User: The target is a Bet v I/Major latex protein domain-containing protein from Glycine subgen. Soja: MVLKGKMVTELGIRSPAVKFFNVFAKQLHNLQDIVDKVYDGKLHEGDWHDTGSVKSWNLTTGKVRTFKESIEAIDEQSKSISFKIFDGENSKDYKMYKVHLQVIDIEEEGGVVTIWTIEYEKLNEDVAPPYHYLDIITATTKETDAHVLKAEQ

The starting minibinder is: MKKYEFIDSRPDDEPGVKIYFDDTPFTDEELDSAVEYFEDNKIPYIFRKEDGKPFIFIADEAFNI

Predicted starting complex, target first:
């Protein structure tokens, strides 16, 4: 019986790692213009890119889901950012739900990979890992990558 | 005995996502849950490993994006 877990995804991207990372760390307020399934982003407390800030978002994955998000940590050196997700439908199933992004340059022969980690604690053993978020993680990655590449032209 | 077999990966032949659960090996319960979800949603998947590290691979085309 394991209630805590992590679901880790690795996807390759074409964008420079810093520019991809900076969409989330410095341009998060624009995400709803970049990712088709993400909308109605609103700032409620603090600034968009401060730890402890509070935002609300809608997203569509199977159905419309509303949630609040707060940045928990930003590390520009490792190109990582962590989000706490709360006050949404996930609270019916998860006691804790965090989304971590790290963007890694593959120095040997170029290429960049994104590592998205959903860190969660289930409310009970009948709760499945959050597989229904795989399509939004994939779409967010691909659409953000395309956005960054378009802006480089 | 192991219910699921993971196939050694070849160099990146096609783009897609690699999925892991923690540092520990997959449990049969985790794999049963994942298989049920992917089959119910008609998402093709492959059990692969690299350097002994198992993962579930889903090609980009499986998400229709």
């Amino acid at each position: 019986m394991v209630l805590k877990g992590k679901m880790v995804t690795e996807l390759g991207i074409r964008s420079p790692a810093v520019k991809f990372f900076n969409v989330f760390a410095k341009q998060l307020h624009n995400l709803q213009d970049i990712v088709d399934k993400v909308y109605d982003g609103k700032l409620h407390e603090g600034d968009w890119h401060d730890t402890g800030s509070v935002k609300s978002w809608n997203l569509t994955t199977g159905k419309v889901r509303t949630f609040k998000e707060s940045i928990e940590a930003i590390d520009e050196q490792s190109k990582s950012i962590s989000f706490k997700i709360f006050d949404g439908e996930n609270s019916k199933d998860y006691k804790m739900y965090k989304v971590h992004l790290q963007v890694i340059d593959i120095e040997e022969e170029g290429g960049v990979v994104t590592i998205w980690t959903i860190e969660y604690e289930k409310l009970n053993e009948d709760v499945a890992p959050p597989y229904h978020y795989l399509d939004i993680i994939t779409a967010t990655t691909k659409e953000t990558d395309a956005h960054v590449l378009k802006a480089e032209q | 005995m192991k219910k699921y077999e993971f196939i050694d990966s070849r160099p990146d032949d096609e783009p897609g996502v690699k999925i892991y659960f923690d540092d520990t090996p997959f449990t049969d319960e985790e794999l049963d849950s994942a298989v049920e979800y992917f089959e119910d949603n008609k998402i093709p998947y492959i059990f692969r490993k690299e350097d002994g590290k198992p993962f579930i691979f889903i090609a980009d085309e499986a998400f229709n994006i």

Where do they meet?

Model: The binder's second strand pairs with the target strand spanning Lys6 to Leu11. Its first helix and C-terminal loop meet a target helix running through Tyr131, Leu134 and Lys142. All structures and binding effects here come from prediction, not experiment.

User: What does p.Ile65Phe do to predicted binding?

Model: Nothing. The binder's terminal Ile65 touches target Thr138, and the larger ring also reaches Ala139 and Lys142, without evident benefit.

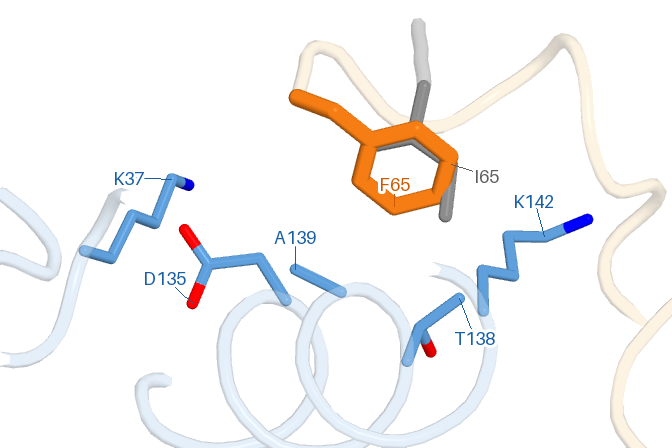
Binder p.Ile65Phe near target Thr138, Ala139 and Lys142, with the old side chain gray, the new one orange and target residues blue. These views use one predicted model apiece and draw its polar contacts as dashes; the text counts only contacts that most of the models share.

User: Is binding diminished in the p.Val17Tyr variant?

Model: Yes, it is predicted to be diminished. Tyrosine keeps valine's contacts with target Thr9 and Leu11 and adds a hydrogen bond to Thr138, but binder Lys18 stops resting against target Glu10. The bulky ring may disturb the paired strands.

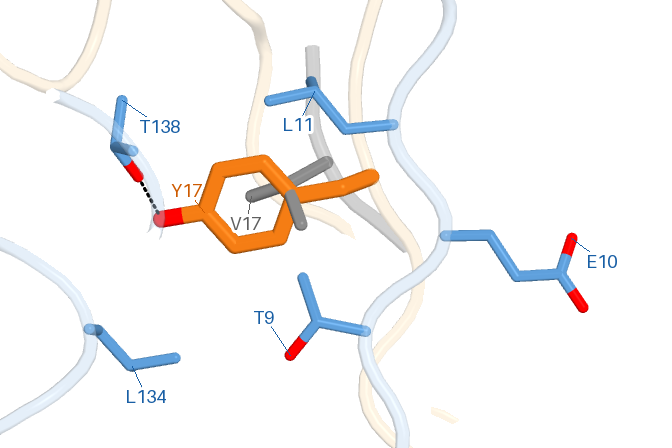
Binder p.Val17Tyr with target Thr9, Leu11 and Thr138.

User: Does p.Asp22Gln bind more tightly than the current lead?

Model: No, modelled binding is essentially unchanged. This loop residue shifts its packing from target Lys6 to Gly5 but keeps its main-chain hydrogen bond with Lys6, which needs no particular side chain.

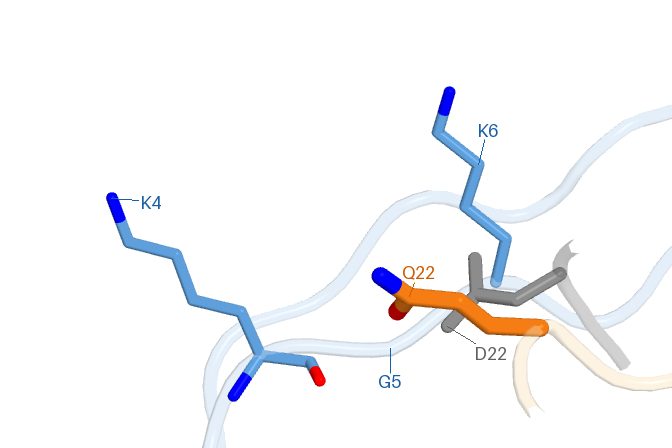
Binder p.Asp22Gln beside target Gly5 and Lys6.

User: Is the p.Tyr37Val variant a weaker or stronger partner?

Model: Weaker, the prediction suggests. Tyr37, on the binder's first helix, lies against target Tyr131 and His132. With valine the complex cannot be placed reliably, so blaming the lost aromatic packing is an inference.

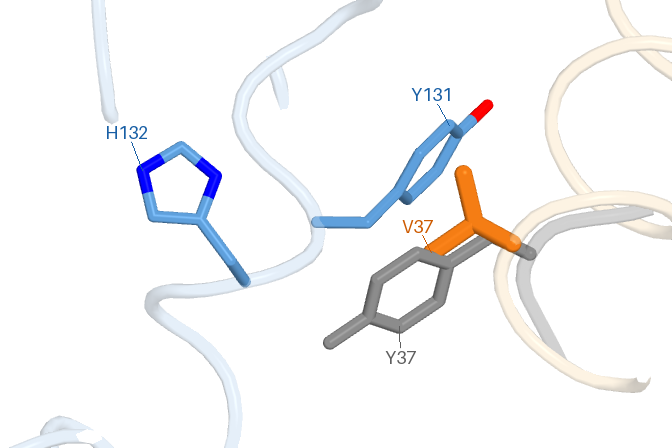
Binder p.Tyr37Val with target Tyr131 and His132.

User: Evaluate p.Phe21Trp against the current lead.

Model: It is expected to match it. On the pairing strand, phenylalanine touches target Met7 and Tyr131, while tryptophan retains only Tyr131. The extra bulk seems tolerated but unhelpful.

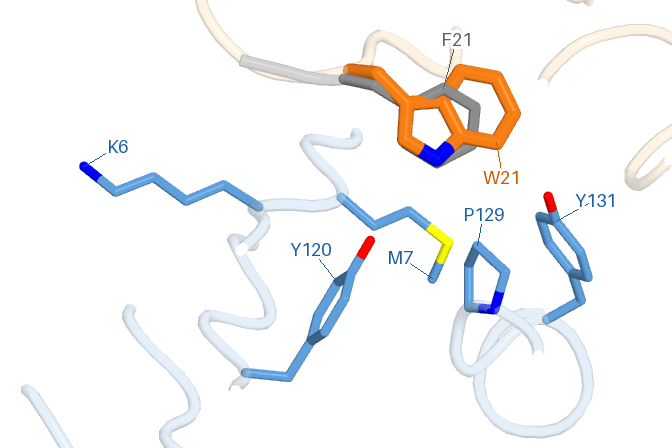
Binder p.Phe21Trp near target Met7 and Tyr131.

User: Is the interaction likely to be reinforced by p.Ile65Lys?

Model: No, the model leaves it as is. Lysine gives up the contact with target Thr138 and finds no lasting replacement, while binder Phe21 picks up target Pro129.

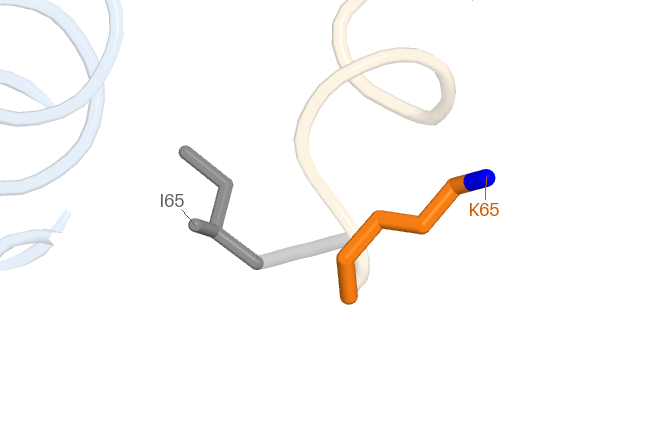
Binder p.Ile65Lys, with the old binder superimposed on the new pose.

User: And p.Ile65Asn?

Model: Neutral, by prediction. Asparagine likewise lets go of target Thr138, and binder Phe21 again reaches target Pro129. With aliphatic, aromatic, charged and polar residues faring alike, the terminus probably contributes little.

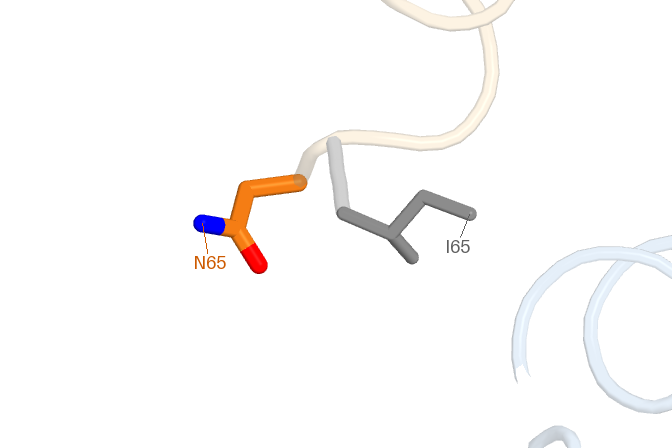
Binder p.Ile65Asn, with the old binder overlaid on the new pose.

User: Does p.Glu30Lys diminish binding?

Model: No, computed binding is undiminished. The main chain of this helix residue hydrogen-bonds to target Tyr131 in the current lead, whereas lysine only grazes it. Binder Phe21 gains target Pro129, possibly compensating.

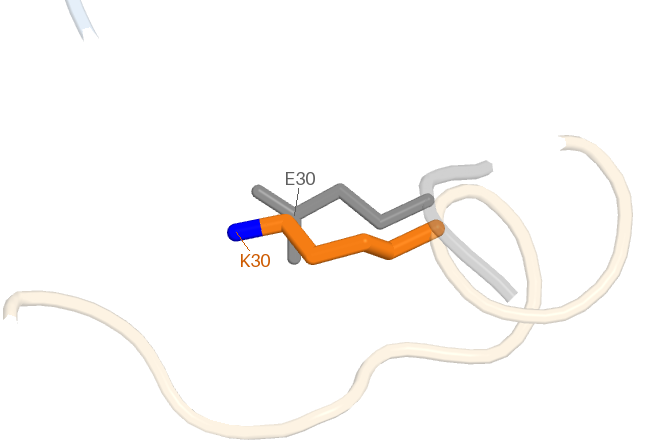
Binder p.Glu30Lys in close-up.

User: Does p.Tyr37Ala bind more tightly than the current lead?

Model: No, predicted binding is weaker. Alanine still touches target Tyr131 but loses His132, and a new contact between binder Ile65 and target Lys142 does not make up for it. Both small replacements do worse, suggesting that it takes a large side chain to span the two target rings.

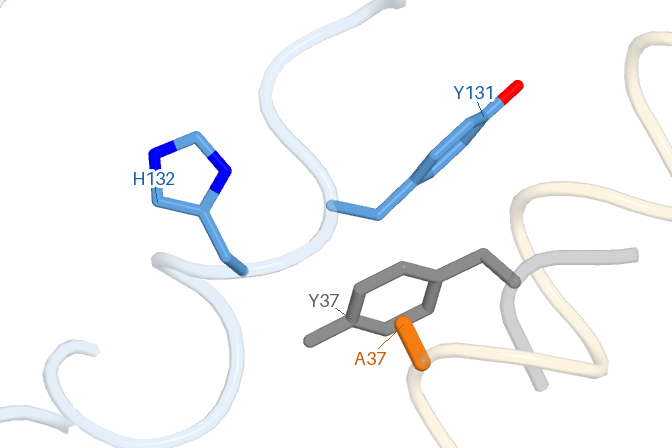
Binder p.Tyr37Ala facing target Tyr131 and His132.

User: Is p.Phe21Met a weaker or stronger partner?

Model: Stronger, it appears from the model, and it becomes the current lead. Methionine keeps target Met7 and Tyr131 and adds Pro129. Binder Ile19 gains target Met7, while binder Val17 loses target Leu11. Phenylalanine reaches Pro129 in other variants without benefit, so the likelier explanation is that a flexible chain fits here better than either ring.

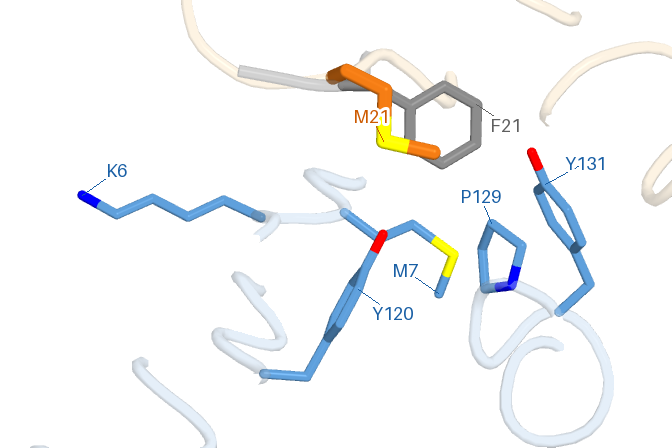
Binder p.Phe21Met among target Met7, Pro129 and Tyr131.

User: Evaluate p.Ile19Val on that background.

Model: It is predicted to outperform the current lead and takes its place. Both side chains touch target Met7 and Leu134. Along the same stretch, binder Val17 regains target Leu11 and binder Asp22 gains target Val8, so removing one carbon may let the strands settle together.

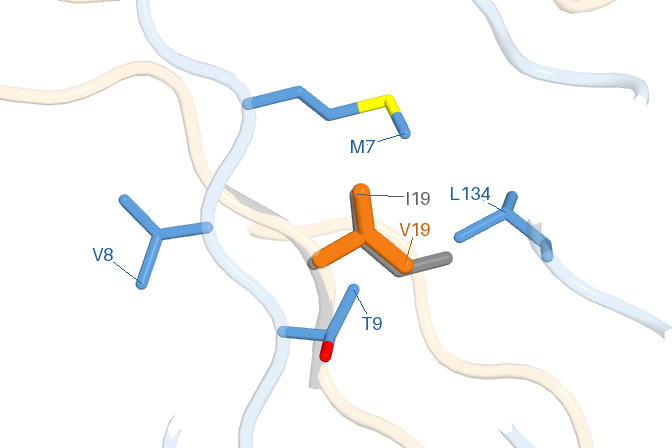
Binder p.Ile19Val with target Met7 and Leu134.

User: Is p.Thr24Arg likely to reinforce the interaction?

Model: Yes, the prediction has it reinforced, making this the current lead. Threonine in this loop has no persistent target contact, while the longer arginine hydrogen-bonds to the main chain of target Lys4, plausibly securing that end of the pairing. Binder Tyr20 also gains packing and a hydrogen bond with target Glu10.

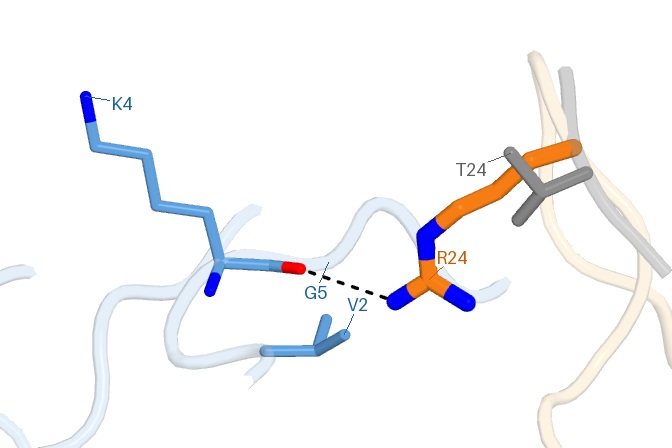
Binder p.Thr24Arg near target Val2, Lys4 and Gly5.

User: What change does p.Asp22Glu bring?

Model: None, as computed. Glutamate keeps the main-chain bond and packing with target Lys6 and adds a salt bridge to it, but loses Val8. Competition from water often makes surface salt bridges worth little.

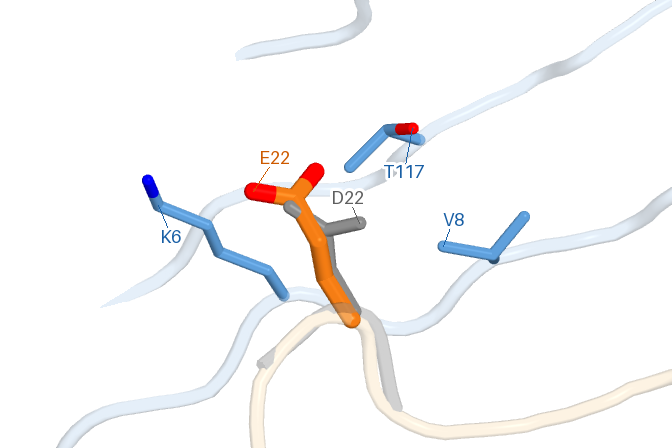
Binder p.Asp22Glu with target Lys6 and Val8.

User: Is binding diminished by the reversal p.Val19Ile?

Model: No, it is predicted to hold. Isoleucine touches the same target Met7 and Leu134, though binder Val17 loses target Thr9. Valine stays, but its earlier advantage does not show with binder Arg24 present, and the contacts do not explain why.

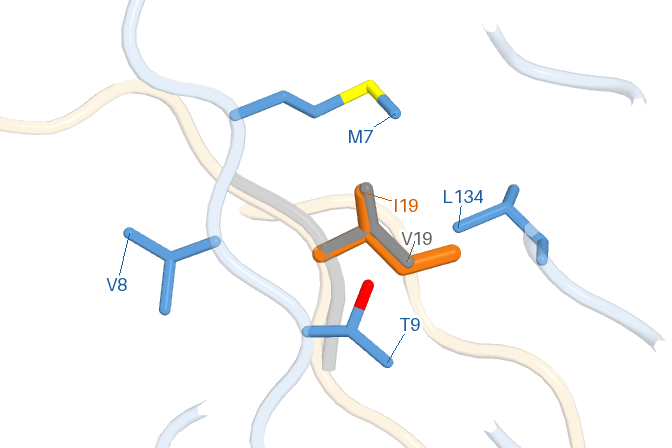
Binder p.Val19Ile beside target Met7 and Leu134.

User: Does p.Ala62Ser bind more tightly than the current lead?

Model: No, modelled binding is about the same. Neither residue in this loop stays in touch with the target, so the added hydroxyl has no partner there. Binder Val17 loses target Thr9 at no apparent cost.

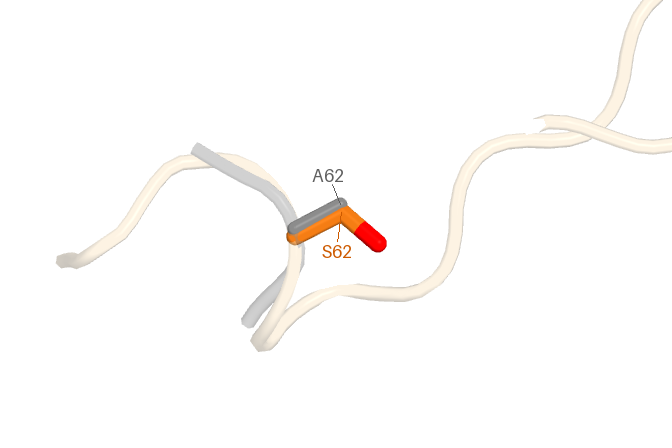
Binder p.Ala62Ser in close-up.

User: Is p.Ser33Glu a weaker or stronger partner?

Model: Apparently neither, in the prediction. This helix serine only brushes target Ala128, Pro129 and Tyr131. Glutamate rests against Ala128, which offers its charge no complement.

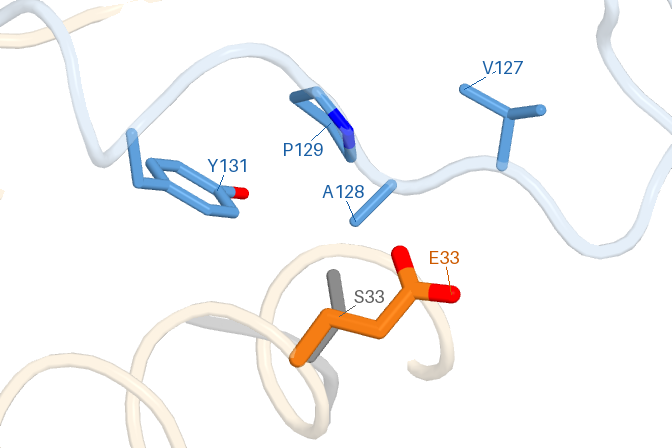
Binder p.Ser33Glu near target Ala128, Pro129 and Tyr131.

User: Evaluate p.Ile58Ala.

Model: It is expected to match the current lead. Ile58, on the binder's fourth strand, only skims target Leu134, and alanine loses that touch. Binder Val17, Lys18 and Met21 also lose packing with target Thr9, Glu10 and Lys6 respectively, yet these contacts seem dispensable here.

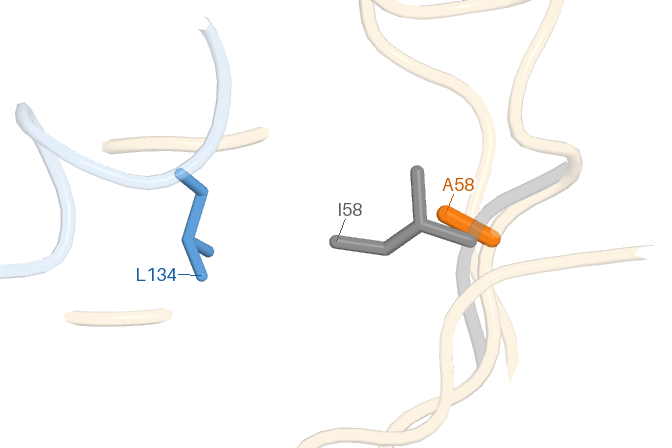
Binder p.Ile58Ala with target Leu134.

User: Which design is best overall?

Model: The one carrying p.Ile19Val/p.Phe21Met/p.Thr24Arg. It is predicted to bind far better than the start, with a confidently modelled interface. Its sequence is: MKKYEFIDSRPDDEPGVKVYMDDRPFTDEELDSAVEYFEDNKIPYIFRKEDGKPFIFIADEAFNI

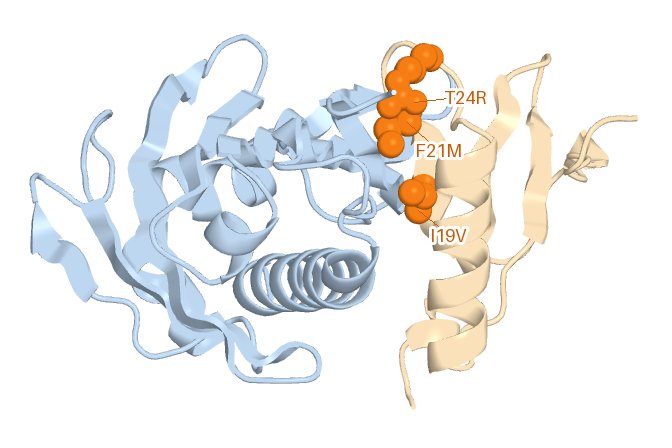
The final complex, with the target pale blue, the binder pale orange and the side chains that differ from the start as orange spheres.

User: What does this target want from a binder?

Model: The predictions favor a strand that pairs through binder Lys18, Tyr20 and Asp22 with the main chain of target Glu10, Val8 and Lys6. Between them, binder side chains do best when hydrophobic and modest in size: valine at 17, valine or isoleucine at 19, and flexible methionine at 21. Arginine at 24 extends the hydrogen bonding to target Lys4.

Against the target helix, they favor keeping binder Tyr37 across target Tyr131 and His132. Binder Phe38 and Phe63 cover target Leu134, though neither is varied here.

The substitutions to avoid are a bulky ring at binder position 17 and a small side chain at 37. Positions 22, 30, 33, 58, 62 and 65 tolerate the changes tried, and extra contacts there bring no predicted gain.